# Tuning a minibinder against a phospholipase C/D domain

The target is a phospholipase C/D domain-containing protein.

Target sequence: MRLSSHIYVAEYAGDILEALVGVSFNRKLLAIGATMPDLQPLRRMQIHSPKIVLPHFQREYERIVLKEKKIERISLILGILSHYISDAFCYSHNAYVIDMKKHVQYEHYLDDEKYHIKFSKDIEQIVPEYLAKMNKGISSVDEYMRKENKKYLQLAENLSWKDIIQIDLENAIIHTAVLLTHFVMELQEVRVPAVCLA

Starting binder sequence: MSDTLTKKEFKELLKVFFEDEDVRAEAAAFVEDQDGDFTVGEALAVIVGLLGSSDDDVDEDELERRLDEALAAIRARR

A model of the two together, with the target as the first chain:
């Protein structure tokens, strides 16, 4: 996704996250974190595939628990995590890996149209259902990503770009909201002070 | 004022923490594109984020100290 599209998804998912966990995050840093992987030279050189999502979650969880990070740092980390999740549900990162002309053209099209998309799913009702499964330990982050990425690609098969961008945004927002909320709830469970309720 | 810094001050901080001109230019453009000024806590978070994708943990307390020293020096040179 382009930088503006990453911000759009992170902010939408952030609204759902805050409503579910009852904690306010630094929204400027959430947006900044969503763009940061494409701005960092080492991270930009990495292929942003679905497989990199779990290692990022594991590393950031350990860092936060061990060092008791402040809300600013956690907000930035949530943004960074949203970036990798969003790219896993971006059709150009799955279909146009080699064809860079179509890759760039698709991402521009999605970015130009994102505010005009009317979602076919009730995202705010779907997120709690998926979250309940994650919270019970039924799926690991890796199993969740593999299953949901496979389902999403099957759904997008043989569709026009106009229909695929709706599927991309719906899945990117839903799965970002689920995985970020689950992550924060795990931090609350181990009593990280920055994310505990008053 | 000590709890916030201007975008101009933040761009000067980037020169202290990053020597590569291409990295400085990308980070400076990024800072310019954001709405409003930054708190010191926000600037620290951004700098830590830009420094750290390595397996080594960044010492955030030391970076905070270095940031405070650098910001004081920048402001003294006005």
């Amino acid at each position: 996704m382009r930088l503006s599209s990453h911000i759009y998804v992170a902010e939408y998912a952030g609204d759902i996250l805050e409503a579910l966990v009852g904690v306010s995050f630094n929204r400027k840093l959430l947006a900044i974190g969503a763009t940061m992987p494409d701005l960092q030279p080492l991270r930009r050189m990495q292929i942003h595939s679905p497989k990199i999502v779990l290692p990022h979650f594991q590393r950031e969880y350990e860092r936060i628990v061990l060092k008791e990070k402040k809300i600013e740092r956690i907000s930035l980390i949530l943004g960074i995590l949203s970036h990798y999740i969003s790219d896993a549900f971006c059709y150009s990162h799955n279909a146009y890996v080699i064809d860079m002309k179509k890759h760039v053209q698709y991402e521009h099209y999605l970015d130009d149209e994102k505010y005009h998309i009317k979602f076919s799913k009730d995202i705010e009702q779907i997120v709690p259902e998926y979250l309940a499964k994650m919270n019970k330990g039924i799926s690991s982050v890796d199993e969740y990503m593999r299953k949901e990425n496979k389902k999403y690609l099957q759904l997008a098969e043989n569709l026009s770009w106009k229909d695929i961008i709706q599927i991309d945004l719906e899945n990117a927002i839903i799965h970002t909201a689920v995985l970020l909320t689950h992550f924060v709830m795990e931090l609350q469970e181990v009593r990280v002070p920055a994310v505990c309720l008053a | 004022m000590s709890d916030t810094l201007t975008k101009k001050e933040f761009k000067e901080l980037l020169k202290v923490f990053f020597e590569d001109e291409d990295v400085r230019a990308e980070a400076a453009a990024f800072v310019e594109d954001q709405d409003g000024d930054f708190t010191v806590g926000e600037a620290l978070a951004v700098i830590v984020g830009l420094l750290g994708s390595s397996d080594d943990d960044v010492d955030e307390d030391e970076l905070e100290r270095r940031l405070d020293e650098a910001l004081a020096a920048i402001r003294a040179r006005r």

All structures and effects on binding described here are computed by a model, not measured.

## Trial 1

The mutation is S to T at position 53, in a binder loop where the serine only grazes target R43. Predicted binding is essentially unchanged, so the starting design remains the incumbent, the best design so far. T53 makes no lasting contact with the target, which suggests that its extra methyl group has nothing to rest against.

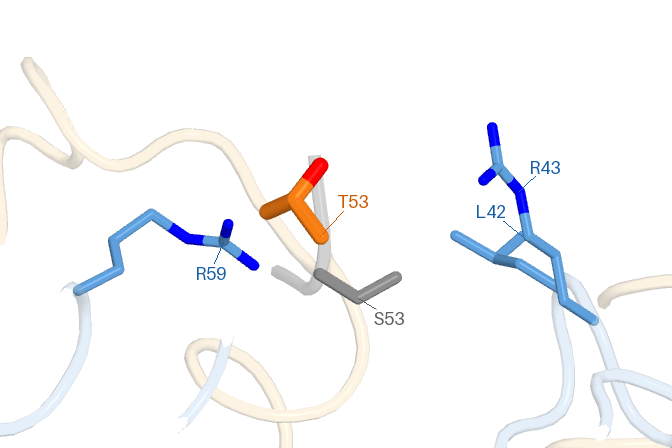
S to T at position 53 near target L42, R43 and R59, with the old side chain gray, the new one orange and target residues blue. Here and below, any dashes link polar atoms that lie close in one sampled model; some don't hold up in repeat predictions, and the text doesn't count them.

## Trial 2

Three mutations come together: E to F at position 42, V to K at position 46 and D to Y at position 55. In the binder's third helix, E42 hydrogen-bonds to target N26, packs against N26 and L29, and forms a salt bridge with K28. Binder V46, a turn further along, brushes target L29, I32, M36 and L76, while binder loop residue D55 just reaches target R63.

The predicted effect is strongly negative, and the incumbent stays. The variant cannot be placed reliably on the target, so its contacts are unknown. Losing the glutamate's interactions or putting a charge beside hydrophobic residues could each be costly, but the trial cannot separate the mutations.

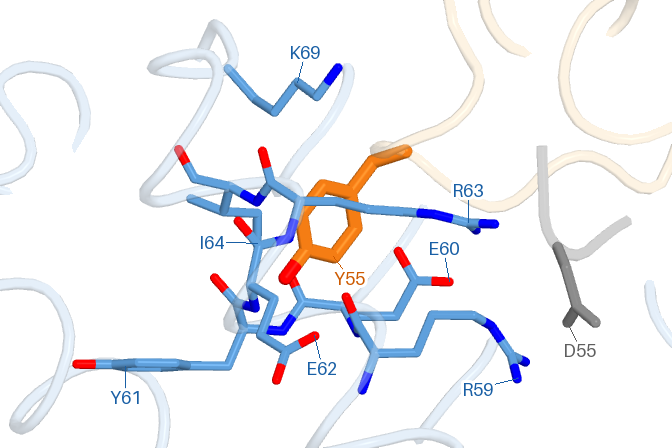
D to Y at position 55, overlaid on the earlier design's pose, with target residues including R59 and R63.

## Trial 3

This trial tests S to E at position 53, replacing the loop serine that lightly touches target R43. The variant is neither a better nor a poorer predicted binder, and it is not kept. E53 only skims target L42 and R59, probably too loosely to benefit from the arginine's opposite charge.

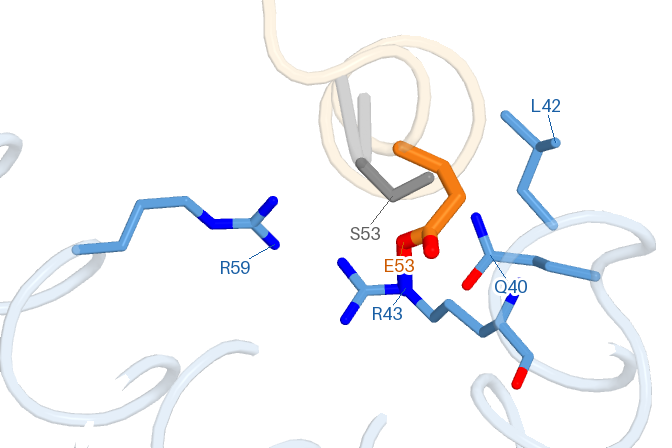
S to E at position 53, with target Q40, L42, R43 and R59.

## Trial 4

The mutations are E to V at position 42, D to I at position 57 and E to Q at position 60. Binder E42 engages target N26, K28 and L29, and binder D57, in a loop, forms a salt bridge with target R63. E60, in the binder's fourth helix, lies against target K69 and pairs its charge with both K69 and R73.

This is a far poorer predicted binder, so the incumbent holds. No dependable bound arrangement emerges. Removing three acids that face basic target residues plausibly undermines the charge match, though the share of each is unknown.

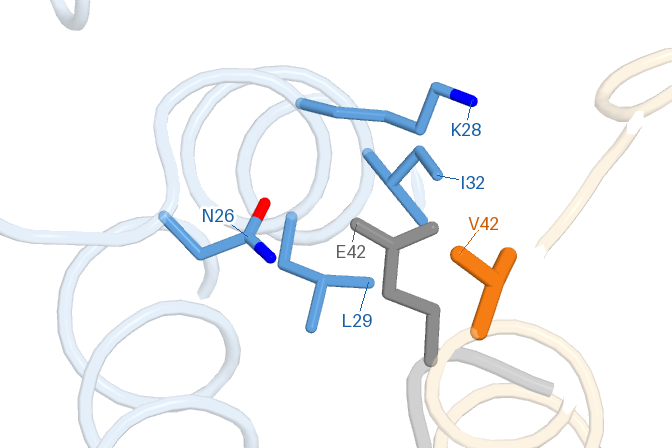
E to V at position 42, overlaid on the earlier design's pose, with target N26, K28, L29 and I32.

## Trial 5

The mutation S to N at position 53 puts an amide in place of the serine at the fringe of target R43. The predicted effect is neutral, leaving the incumbent in place. N53 does pack against target R43, but two backbone hydrogen bonds disappear, from binder D35 to target K28 and from binder G49 to target Q40. The gain and the losses may cancel.

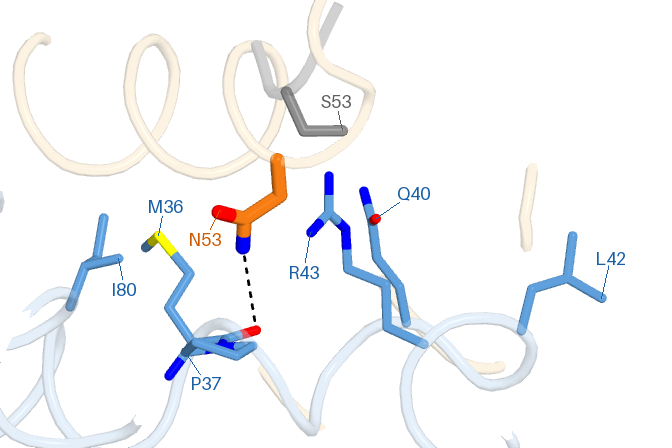
S to N at position 53, with target residues including Q40, L42 and R43.

## Trial 6

Here the only mutation is E to H at position 42. The glutamate offers a hydrogen bond to target N26, a salt bridge to K28 and packing against N26 and L29.

On its own, this makes a much poorer predicted binder, and it is discarded. The model finds no trustworthy placement for the variant. Histidine is a rigid, mostly uncharged ring, and it probably cannot reproduce the glutamate's combination of reach, packing and polar contacts. Losing E42 could therefore be enough to explain trials 2 and 4, although their other mutations may also do harm.

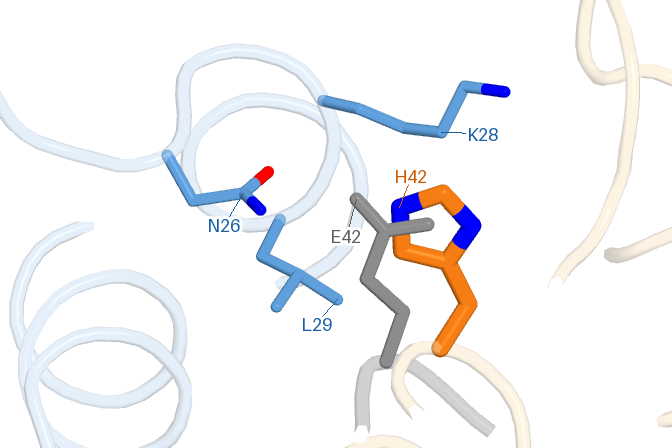
E to H at position 42, with target N26, K28 and L29.

## Trial 7

The mutation is F to I at position 38, in a binder loop where the ring rests on target K28 and I32. Its predicted effect is negative, and the incumbent is retained.

I38 scarcely reaches target K28 and no longer meets I32. New packing elsewhere, of binder E26 on target L39 and binder A45 on target L29, does not make up the difference. Hydrophobicity alone seems insufficient here: a short, branched side chain covers less surface than an aromatic ring.

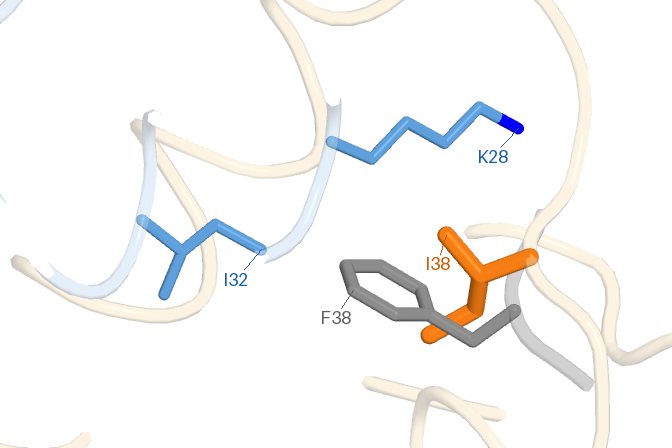
F to I at position 38, with target K28 and I32.

## Trial 8

In the same loop, D to S at position 35 alters a residue whose backbone hydrogen-bonds to target K28. Predicted binding stays about level, and the mutation is not carried forward. S35 makes the same bond, presumably because a main-chain contact depends little on which small side chain is attached.

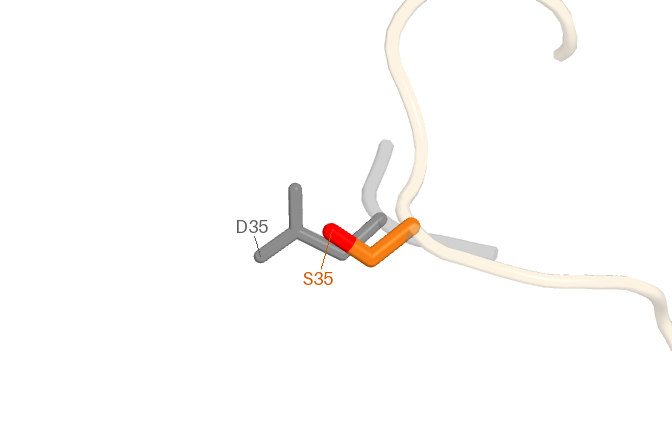
D to S at position 35, with no target residue near enough to be drawn.

## Trial 9

This trial makes V to F at position 48, where the binder's third helix leans on target R73. There is no appreciable predicted effect, so the incumbent stands.

F48 packs against the same arginine, and the larger ring finds no further partner. Meanwhile, binder E42 loses its salt bridge to target K28 without an evident net cost, hinting that the glutamate's value goes beyond that one charge pair.

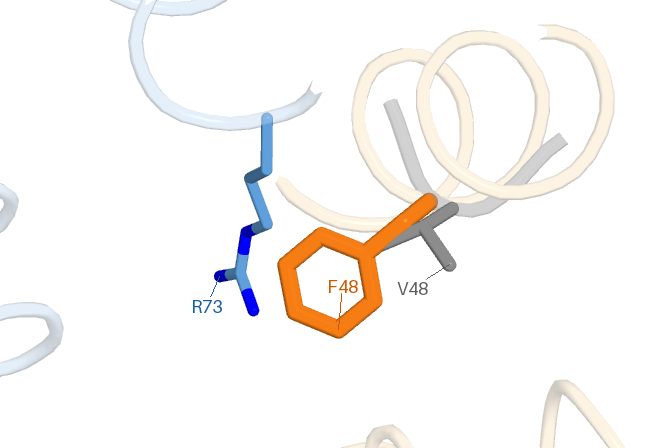
V to F at position 48, with target R73.

## Trial 10

The variant combines Q to F at position 34, E to R at position 42 and S to K at position 53. Binder loop residue Q34 sits against target I32, binder E42 holds target N26, K28 and L29, and binder S53 grazes target R43.

The result is a far poorer predicted binder, and none of the mutations is kept. Its position on the target is too uncertain to read contacts from. Arginine at position 42 is a likely culprit, since it removes the glutamate and would bring a positive charge toward target K28, but the other two mutations may contribute.

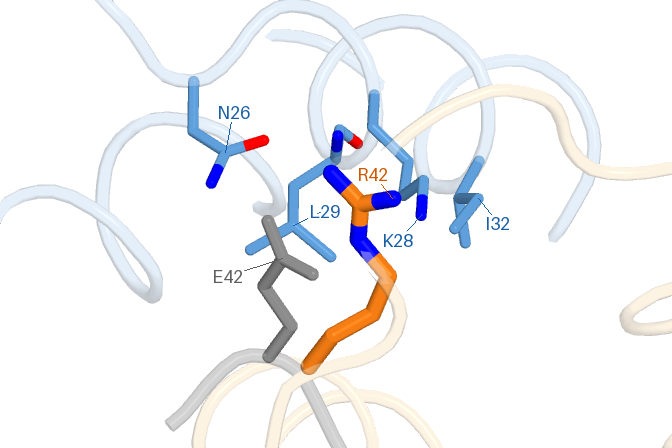
E to R at position 42, overlaid on the earlier design's pose, with target N26, K28, L29 and I32.

## Trial 11

The mutation F to Y at position 38 adds a hydroxyl to the ring that lies on target K28 and I32. The predicted effect is positive, and this variant becomes the incumbent.

Y38 keeps both packing partners. Elsewhere, binder E26, Q34 and A45 gain packing against target L39, K28 and R73, respectively, while binder G49 loses its hydrogen bond to target Q40 and binder E60 its packing on target K69. Together with trial 7, this suggests that position 38 favors an aromatic ring. The hydroxyl shows no hydrogen bond to the target, so the local contacts do not explain tyrosine's advantage.

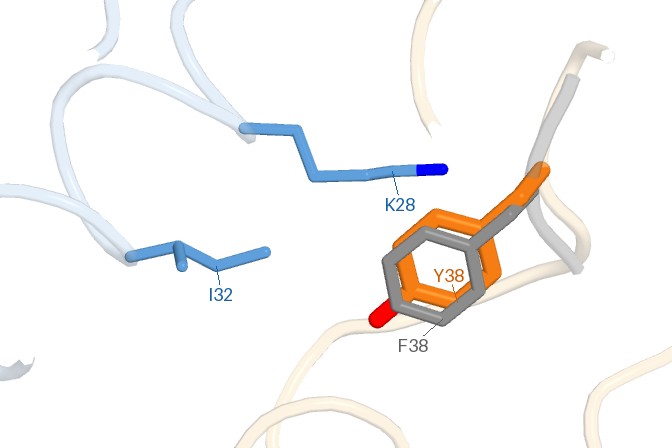
F to Y at position 38, with target K28 and I32.

## Trial 12

The incumbent, now carrying Y38, receives E to M at position 26, G to A at position 41 and S to E at position 53. E26, in the binder's second helix, packs against target L39 and P41 and forms a salt bridge with R44. Binder G41, in the third helix, hardly meets target E72, and binder S53 has no stable contact at this stage.

Together they give a better predicted binder, and all three pass into the new incumbent. M26 retains only the contact with target L39, and A41 settles against target E72. E53 packs against target Q40 and L42 and hydrogen-bonds to the L42 backbone, while the bond from binder G49 to target Q40 returns.

Methionine suits a leucine neighbor, alanine favors a helix, and the glutamate may anchor its loop, but none can be given the credit. E53 alone is neutral in trial 3, so any benefit from it probably depends on the surrounding sequence.

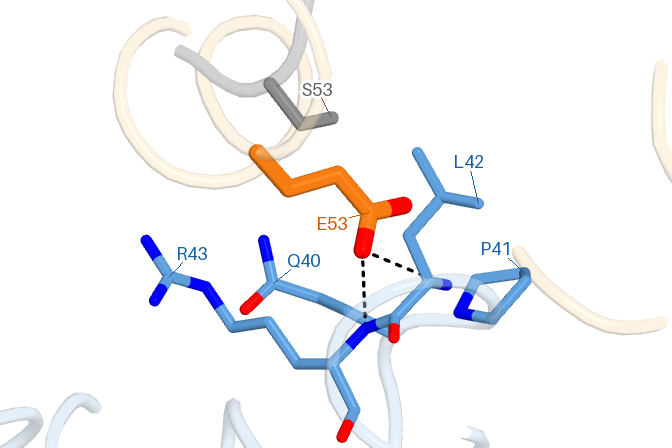
S to E at position 53, with target Q40, P41, L42 and R43.

## Trial 13

The mutation is L to N at position 50, a third-helix residue that nestles against target M36 and Q40. A large negative effect is predicted, and the incumbent is unchanged. The model cannot settle on a credible complex. Most likely, the polar amide gives up leucine's hydrophobic packing on the methionine and is costly to shield from water.

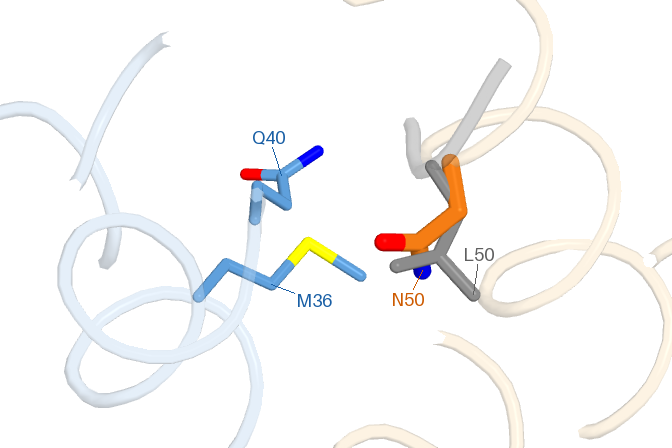
L to N at position 50, overlaid on the earlier design's pose, with target M36 and Q40.

## Trial 14

Further along that helix, G to E at position 52 adds a side chain to a residue whose backbone hydrogen-bonds to target R63. The variant is a better predicted binder and takes over as the incumbent.

E52 packs against target R63 and forms salt bridges with both R63 and R73. Because this mutation comes alone, the gain belongs to it, and the likely reason is a carboxylate placed within reach of two positive side chains.

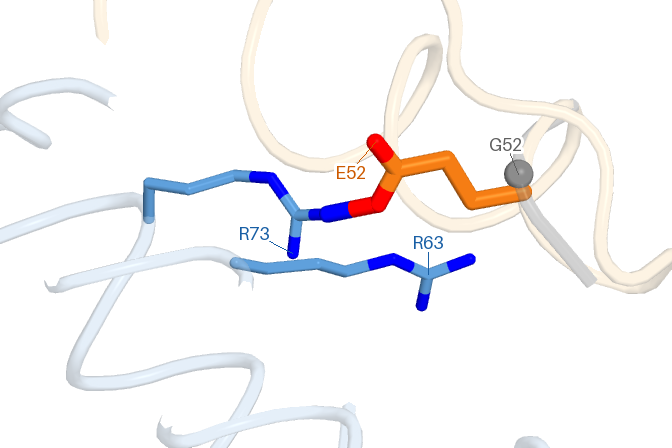
G to E at position 52, with target R63 and R73.

## Trial 15

The mutations are M to Y at position 26, F to L at position 30 and G to Q at position 49. In the binder's second helix, M26 touches target L39, and F30 spans target I32 and L39. The backbone of binder G49, in the third helix, hydrogen-bonds to target Q40.

The predicted effect is sharply negative, so the incumbent remains. No reliable binding geometry is found. Leucine may cover the hydrophobic patch less well, and tyrosine or glutamine may crowd the interface, but these possibilities cannot be told apart.

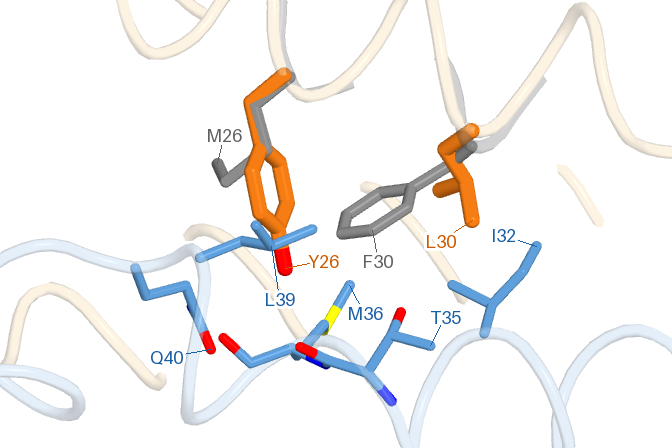
F to L at position 30 and M to Y at position 26, overlaid on the earlier design's pose, with target I32, T35, M36, L39 and Q40.

## The final design

The best design overall is the incumbent from trial 14, a far better predicted binder than the start. It carries M26, Y38, A41, E52 and E53.

Final binder sequence: MSDTLTKKEFKELLKVFFEDEDVRAMAAAFVEDQDGDYTVAEALAVIVGLLEESDDDVDEDELERRLDEALAAIRARR

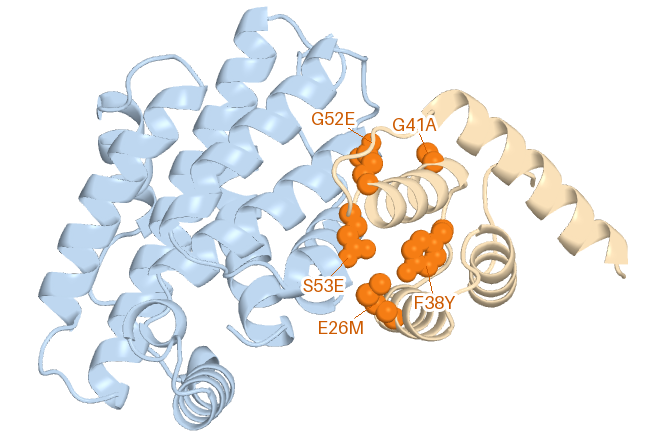
The whole final complex, with the target pale blue, the binder pale orange and the side chains that differ from the start as orange spheres.

## What this target wants from a binder

The predictions favor nonpolar side chains over the target's I32, M36 and L39, supplied here by binder M26, F30, V46 and L50. Of these, only L50 is tested alone, and the result argues for keeping it hydrophobic. Beside this patch, the predictions favor an aromatic ring at binder position 38, preferably tyrosine, against target K28, and glutamate at position 42 to meet target N26, K28 and L29.

They also favor acids facing the target's basic residues. The clearest case is binder E52 with target R63 and R73. In the final model, binder D55, D57, E60 and D61 also pair with target R59, R63, K69 and K67, respectively. Binder M26, A41 and E53 are supported only as a group, while positions 35, 48 and 53 tolerate the single mutations tried.

The changes to avoid, on these predictions, are swapping the ring at binder position 38 for a smaller branched side chain, making position 50 polar, and replacing E42, since every variant lacking it is a far poorer predicted binder. Changing positions 26, 30 and 49 together also fares badly, so keeping M26, F30 and the compact G49 is the cautious choice.